# Nanobody mutations at the interface with a VRR-NUC domain

The target is a VRR-NUC domain-containing protein from Ruminococcus bromii.

Target sequence: MNKLKTMKSSESVEQQKLFAWAEIARMIPEYKGIELMYHIPNEGKRSNYTGGKMKKEGMKNGVSDVCLPLARGIYHGFYIEMKYGKNKLTDEQLLFLKGVKKQGYATAVCYTAEEAIRKLKLYFQLKEYQEATNGN

Starting nanobody, numbered sequentially along the chain: DVQLQESGGGLVQAGGSLRLSCAASGSLSRFDYVGWWRQAPGKEREFVARISRGGSTYLADSVKGRFTISIDSAENTLALQMNRLKPEDTAVYYCFAWLFAGYWGQGTQVTVSS

Here is the predicted structure of the unmutated complex.
């Protein structure tokens, strides 16, 4: 908590702030289900692996950074792509978001933890999941 | 940022009462939730009570019927009235305010002797 306040912001710092918020939200009845939210590892070093091994294990370019696999309203879940500053979505990231949106997922691109949190608050205000009907 | 300062802790015999207060450097009404958490020795911090922005209160099952949470808008303070205290209530009590980040006070010790 305190070390995040003193660091210069970055995509990683904003994502850490988001999950710090989520840890408190887990204990609040209005956010029941937030404990399902997780980070999707897209790239990075692991103690025992290289990037090539991760691709052989199914890591995919363009996958969004965060998934909440909790259905609400007409949506099957919520994918959030975290960005920072002037960084733009890659073509692979856009393609992934379009793909999951077509499959009935909510999607968002967020440049700060605050933006992501505001969208999650709206998501949790949706009614209990019900399959989409004609027209909506 | 907001700074939170707890007061009112101390030593009390089982069955007694204490009232904790939390003074805030900024308006408490701006937060989605303000409340109290506590941490007993060797245990993780646990939820005690909260007031949400709309005024709804929620208390942990372990303190329902014994504790009351309130805001004094004129003094901009959050209070926790603790009645019928038990040795199990012994802990450091923390004031907490939450919106996009959480802000914690430094804590006040409550010790309930048997």
């Amino acid at each position: 908590m305190n070390k995040l306040k003193t660091m210069k912001s970055s995509e990683s710092v904003e994502q850490q702030k988001l999950f710090a918020w989520a840890e408190i939200a887990r204990m609040i009845p209005e956010y029941k289900g937030i404990e399902l939210m997780y980070h999707i590892p897209n790239e990075g070093k692991r103690s025992n692996y290289t990037g090539g091994k991760m691709k052989k294990e199914g890591m995919k370019n363009g996958v969004s950074d965060v998934c909440l696999p909790l259905a609400r309203g007409i949506y099957h879940g919520f994918y959030i792509e975290m960005k920072y500053g002037k960084n733009k979505l890659t073509d692979e990231q856009l393609l992934f978001l379009k793909g999951v949106k077509k499959q009935g997922y909510a999607t968002a691109v967020c440049y700060t933890a605050e933006e992501a949190i505001r969208k999650l608050k709206l998501y949790f205000q949706l009614k209990e999941y019900q399959e989409a009907t004609n027209g909506n | 940022d907001v700074q939170l300062q707890e007061s009112g802790g101390g030593l009390v015999q089982a069955g007694g009462s204490l009232r904790l207060s939390c003074a805030a450097s900024g308006s408490l009404s701006r937060f989605d939730y303000v409340g109290w958490w506590r941490q007993a020795p060797g245990k993780e911090r646990e939820f005690v009570a909260r007031i949400s922005r709309g005024g709804s209160t929620y208390l942990a099952d372990s303190v329902k019927g014994r504790f009351t949470i309130s805001i004094d808008s004129a003094e901009n303070t959050l209070a926790l009235q603790m009645n019928r205290l038990k040795p199990e209530d012994t802990a450091v009590y923390y004031c907490f305010a939450w919106l996009f980040a959480g802000y914690w006070g430094q804590g006040t010790q409550v010790t309930v002797s048997s």

All structures and binding effects here are computed predictions that would take experiments to confirm.

## CDR3 and the helix around target W21

Trial 1 makes the mutation L99->E in the binder's CDR3, where the leucine's backbone hydrogen bonds to target W21. Predicted binding is weaker, so the starting design remains the parent sequence. The variant cannot be placed reliably, leaving its contacts unknown. A negative charge may be unwelcome here, since the neighboring binder residue, F100, lies against the target's acidic E114.

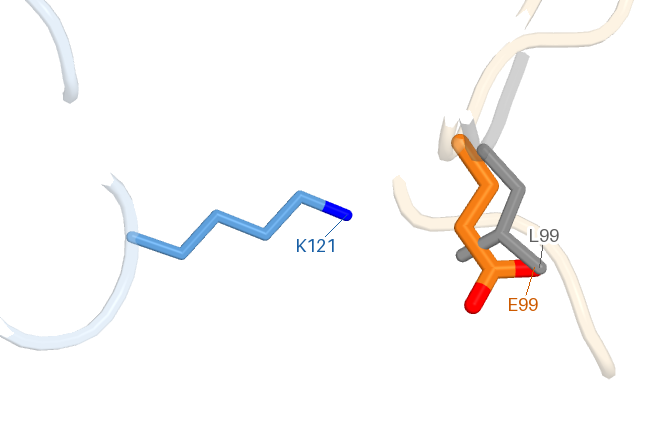
L99->E, with the old side chain in gray, the new one in orange and target K121 in blue. Throughout, dashed lines are the polar contacts of just the one model drawn; the discussion ignores those that don't recur across predictions.

Trial 2 combines R50->D and Y58->W in CDR2 with W98->F and F100->H in CDR3. Binder R50 forms a salt bridge with target E30, and Y58 grazes target P29. W98 covers target W21, I24, A25, I28 and Y31, while F100 rests against target E114, I117 and R118. The combination comes out behind in the prediction and is dropped. No dependable complex emerges. Facing E30 with another acid could be costly, but the four effects cannot be separated.

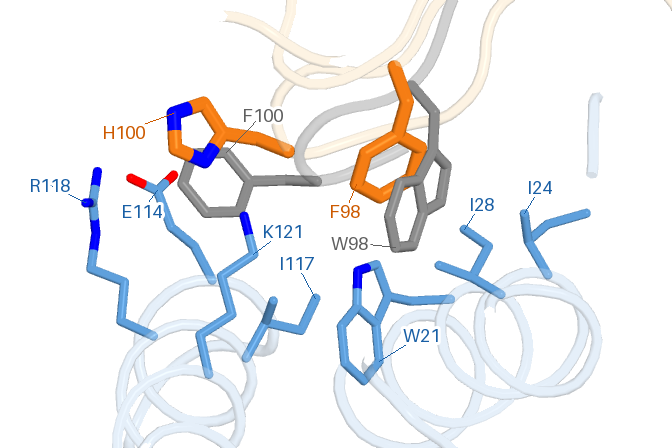
W98->F and F100->H overlaid on the parent's pose, near target W21, I24, I28, E114 and I117.

Trial 3 tests W98->L alone, replacing the ring that spans the target's hydrophobic patch from W21 to Y31. The modelled interaction gets stronger, and L98 enters the parent sequence. Leucine gives up target Y31 but keeps W21, I24, A25 and I28. Elsewhere, binder F47, F96 and W104 gain contacts with target M27, I28 and I24, respectively. The smaller side chain probably preserves the nonpolar packing while letting the surrounding surface settle closer.

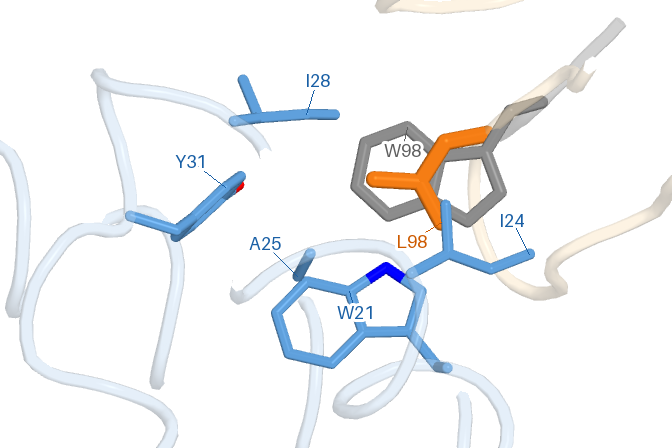
W98->L with target W21, I24, A25, I28 and Y31.

## CDR1 and CDR3 around target I28

Trial 4 introduces Y33->N in CDR1, where the tyrosine now touches target I28, E30 and Y31. Predicted binding is essentially unchanged, and the parent sequence keeps Y33. Asparagine retains only the I28 contact. Binder R50 picks up target I28 and binder F100 reaches target K121, while binder Y58 leaves target P29. These gains and losses may roughly cancel.

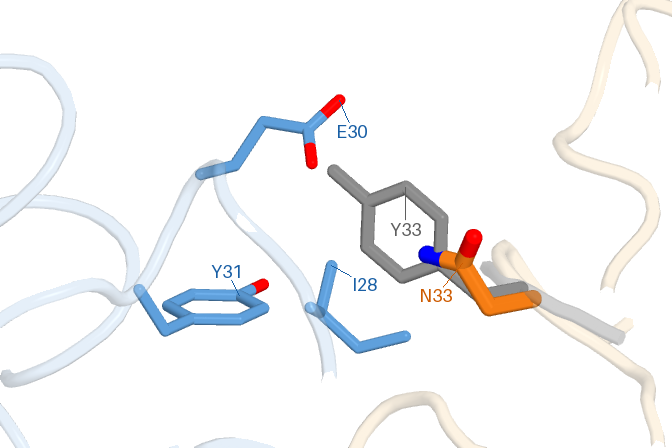
Y33->N beside target I28, E30 and Y31.

Trial 5 brings together Y58->F, F96->Y, L98->S and L99->H. In the parent, Y58 lies against target P29, F96 meets target I24 and I28, L98 covers the hydrophobic patch, and the L99 backbone bonds to target W21. This variant is far inferior by the score and is set aside. Its binding geometry is uncertain. Adding several polar groups beside a largely nonpolar surface may carry a desolvation cost, although no single mutation can be blamed.

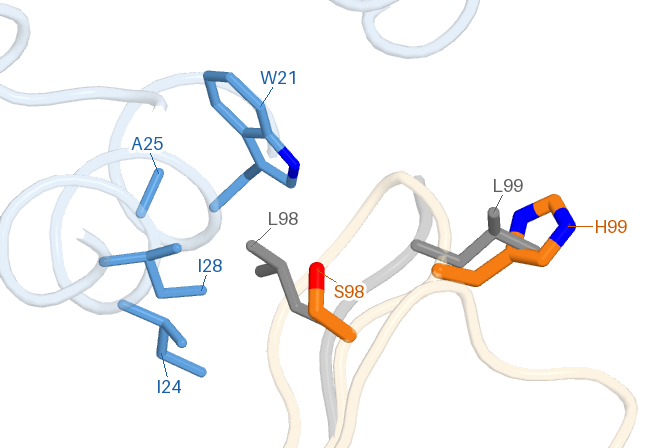
L98->S and L99->H superimposed on the parent's pose, with target W21, I24, A25 and I28.

Trial 6 tries Y33->W, enlarging the binder ring that contacts target I28, E30 and Y31. Predicted binding is much weaker, so tyrosine stays. There is no trustworthy structure to inspect, but one possibility is that the larger indole lacks room among the parent's other side chains.

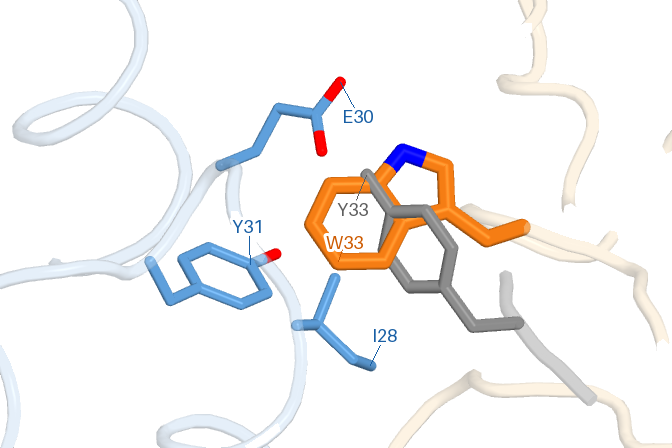
Y33->W next to target I28, E30 and Y31.

Trial 7 applies L98->M to the leucine lying over target W21, I24, A25 and I28. It comes out far behind in the prediction, and the parent sequence is retained. With no credible placement of the variant, contacts cannot explain the loss. Methionine is also nonpolar but is longer and unbranched, which suggests that hydrophobicity alone is not enough at this position.

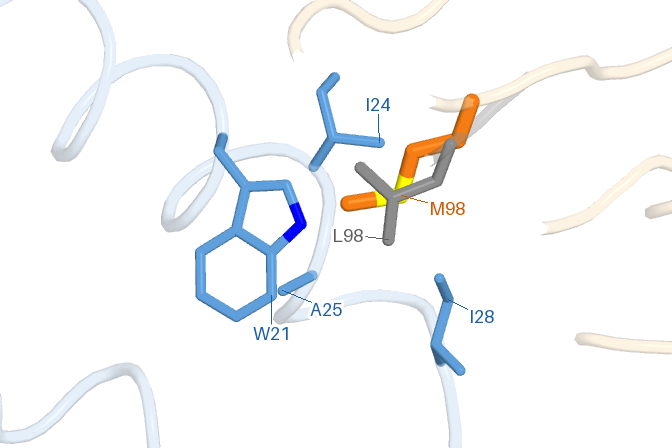
L98->M with target W21, I24, A25 and I28.

Trial 8 combines Y33->W, Y58->R, L98->G and F100->Y. Beforehand, Y33 touches target I28, E30 and Y31, and Y58 meets target P29. L98 occupies the hydrophobic patch, and F100 contacts target E114, I117 and R118. The modelled interaction gets much stronger, and all four mutations pass into the parent sequence.

The binder shifts on the target. Its W33 now covers target W21, I24, A25, I28 and Y31, the same set that W98 originally touched, while G98 only brushes target I24. R58 forms a salt bridge with target E30, and Y100 settles against target K17, W21 and I117. Binder D32 gains a hydrogen bond to target W21 as the L99 backbone loses its own. Binder F96 and W104 take over from F47 on target M27, and F96 lets go of target I28.

A plausible reading is that removing the side chain at 98 frees the patch for a tryptophan reaching from CDR1. That would explain why Y33->W alone fares so differently in trial 6. The individual contributions are not isolated, but a mutation that hurts by itself can evidently belong to a favorable combination.

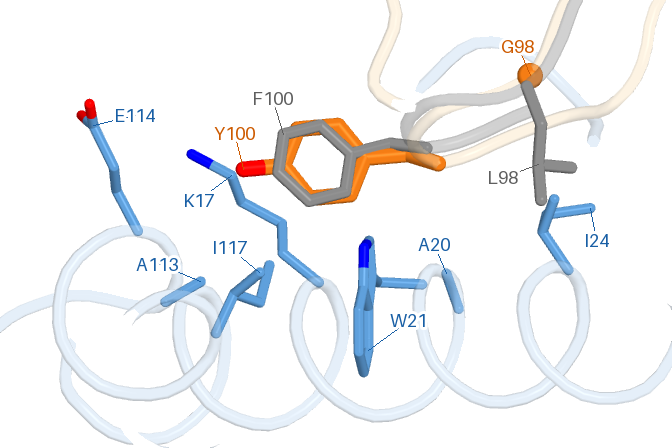
F100->Y and L98->G with the old binder overlaid on the new pose, near target K17, W21, I24, E114 and I117.

## The surface around target W21, E114 and K121

Trial 9 makes D32->F, W33->I, L99->W and Y100->L. Binder D32 has a hydrogen bond to target W21 and a salt bridge with target K121, and W33 covers the hydrophobic patch. L99 just skims target A20, W21 and I24, while Y100 contacts target K17, W21 and I117. By the score the result is greatly inferior, and it is discarded. The prediction settles on no clear arrangement. Removing a charge pair and two well-seated aromatic rings at once probably takes away too much of the interface.

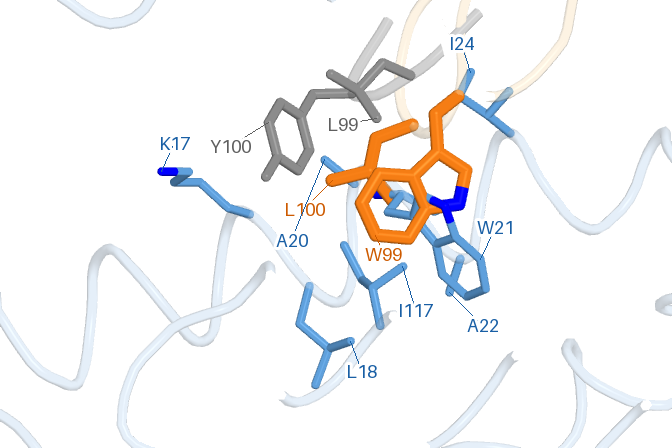
Y100->L and L99->W placed on the parent's pose, among target K17, A20, W21, I24 and I117.

Trial 10 changes only D32->S, at the aspartate that engages target W21 and K121. Predicted binding is far weaker, so D32 stays. The variant's contacts cannot be assigned with confidence. Serine can hydrogen bond, but it is shorter and uncharged, suggesting that the carboxylate's reach, its charge or both help anchor CDR1.

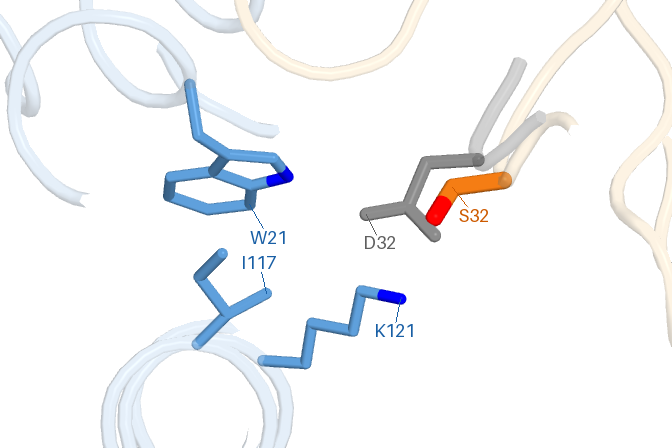
D32->S overlaid on the parent's pose, with target W21, I117 and K121.

Trial 11 introduces L99->R, where leucine makes only glancing contact with target A20, W21 and I24. The variant comes out ahead in the prediction and becomes the parent sequence. R99 forms a salt bridge with target E114, and a close approach between two positive residues, binder R53 and target K121, disappears. The gain is likely electrostatic, with little packing sacrificed. This also fits the result for glutamate in trial 1, although that parent sits differently on the target.

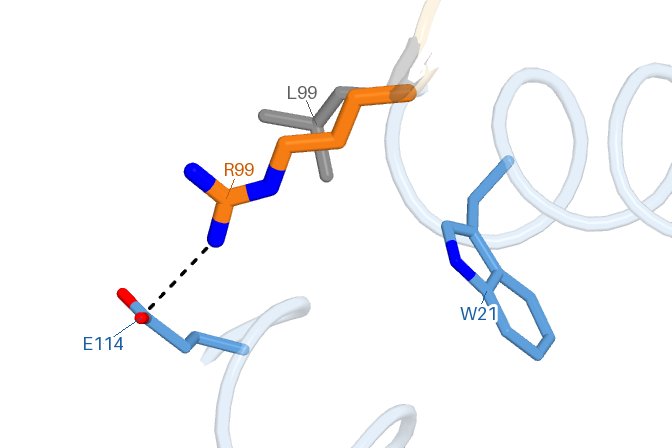
L99->R with target W21 and E114.

Trial 12 groups D32->L, R99->P, Y100->D and G102->V. Binder D32 engages target W21 and K121, R99 pairs with target E114, Y100 lies against target K17, W21 and I117, and G102 lightly touches target I24. The modelled interaction gets much weaker, and none of the mutations is kept. No reliable structure shows why. Losing two salt bridges and an aromatic contact could be enough, and proline and valine may also distort CDR3.

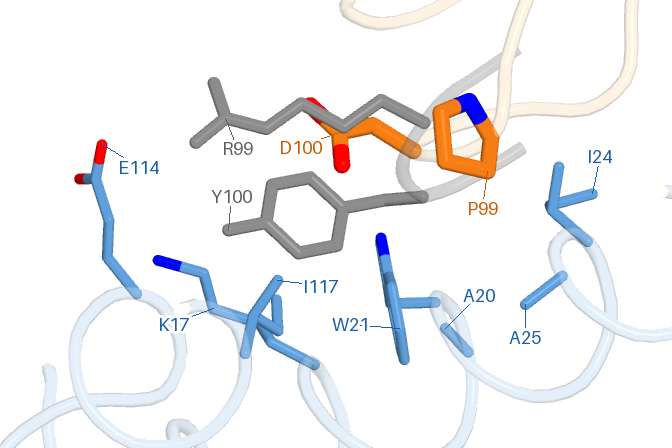
Y100->D and R99->P superimposed on the parent's pose, near target K17, W21, I24, E114 and I117.

## CDR2 and the loop around target E30

Trial 13 tests R50->F, replacing one of the two binder arginines paired with target E30. Predicted binding is weaker, and the parent sequence keeps R50. Phenylalanine makes nonpolar contacts with target I28 and P29, and binder R58 also gains contact with P29. The added packing apparently does not repay the lost salt bridge, even with a second arginine nearby.

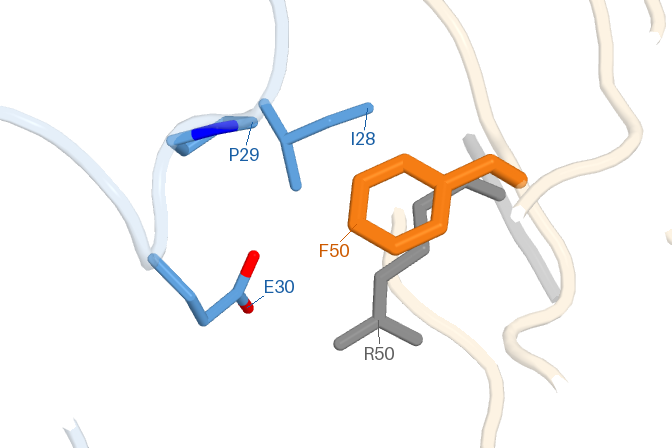
R50->F beside target I28, P29 and E30.

Trial 14 combines W33->Y, R58->Y, R99->Q and Y100->F. In the parent, W33 spans the hydrophobic patch, R58 and R99 pair with target E30 and E114, and Y100 meets target K17, W21 and I117. The set comes out well behind in the prediction and is not carried forward. Its placement on the target is unresolved. Both mutated arginines lose their charge, and with glycine at 98, the smaller ring at 33 may leave the patch poorly covered.

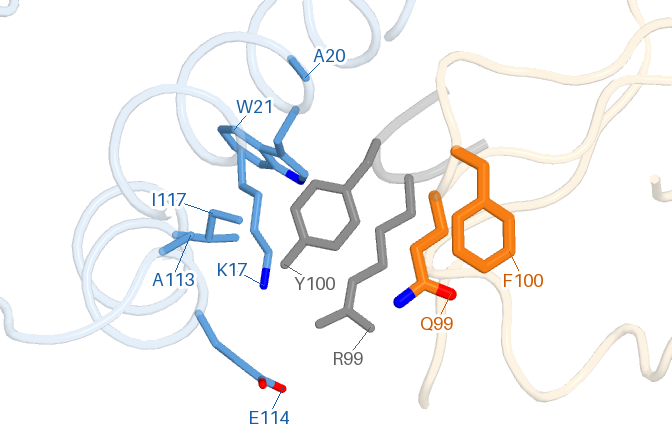
Y100->F and R99->Q laid over the parent's pose, with target K17, W21, E114 and I117.

Trial 15 makes S52->N at a CDR2 serine in marginal contact with target E30. The two designs are about level in the prediction, so S52 remains. Asparagine makes no consistent contact with the target, suggesting that neither residue contributes much here.

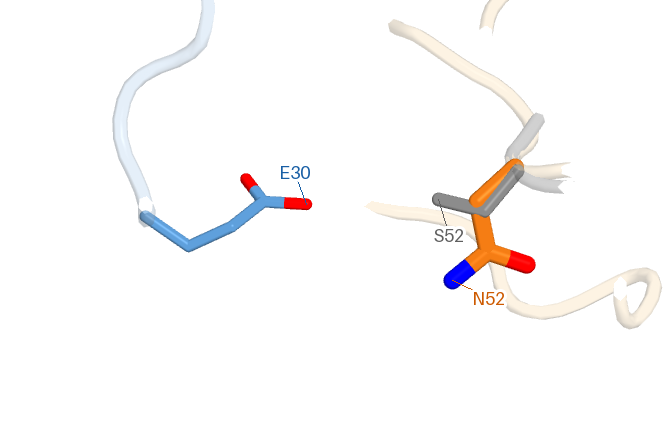
S52->N near target E30.

## The interface as a whole

The best design overall is the one from trial 11, with predicted binding far stronger than that of the starting nanobody and a confidently modelled interface. Relative to the start, it carries Y33->W, Y58->R, W98->G (by way of leucine), L99->R and F100->Y.

Final sequence: DVQLQESGGGLVQAGGSLRLSCAASGSLSRFDWVGWWRQAPGKEREFVARISRGGSTRLADSVKGRFTISIDSAENTLALQMNRLKPEDTAVYYCFAGRYAGYWGQGTQVTVSS

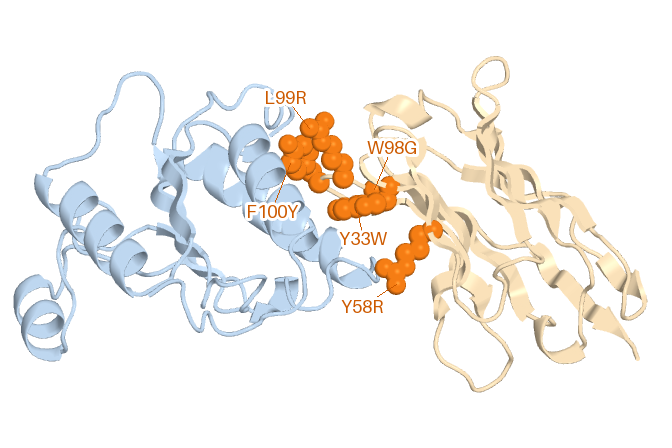
The final complex, with the target in pale blue, the binder in pale orange and the side chains that differ from the start as orange spheres.

The predictions favor a binder that covers the target's W21, I24, A25, I28 and Y31 with a well-fitted hydrophobic side chain. The best arrangement seen is tryptophan at binder position 33 with glycine at 98. Around it, binder W37, F47, F96 and W104 supply aromatic contacts across target I24, M27, I28 and P29, while tyrosine at 100 lies against target K17, W21 and I117.

Around that nonpolar center, the predictions favor complementary charges: aspartate at binder position 32 for target K121 and a hydrogen bond to W21, arginines at 50 and 58 for target E30, and arginine at 99 for target E114. Single mutations support the choices at 32, 50 and 99, whereas W33, R58, G98 and Y100 are supported only as a group. The predictions disfavor removing the charge at 32, trading the salt bridge at 50 for packing, placing glutamate at 99 or methionine at 98, and introducing tryptophan at 33 by itself while leucine still occupies 98.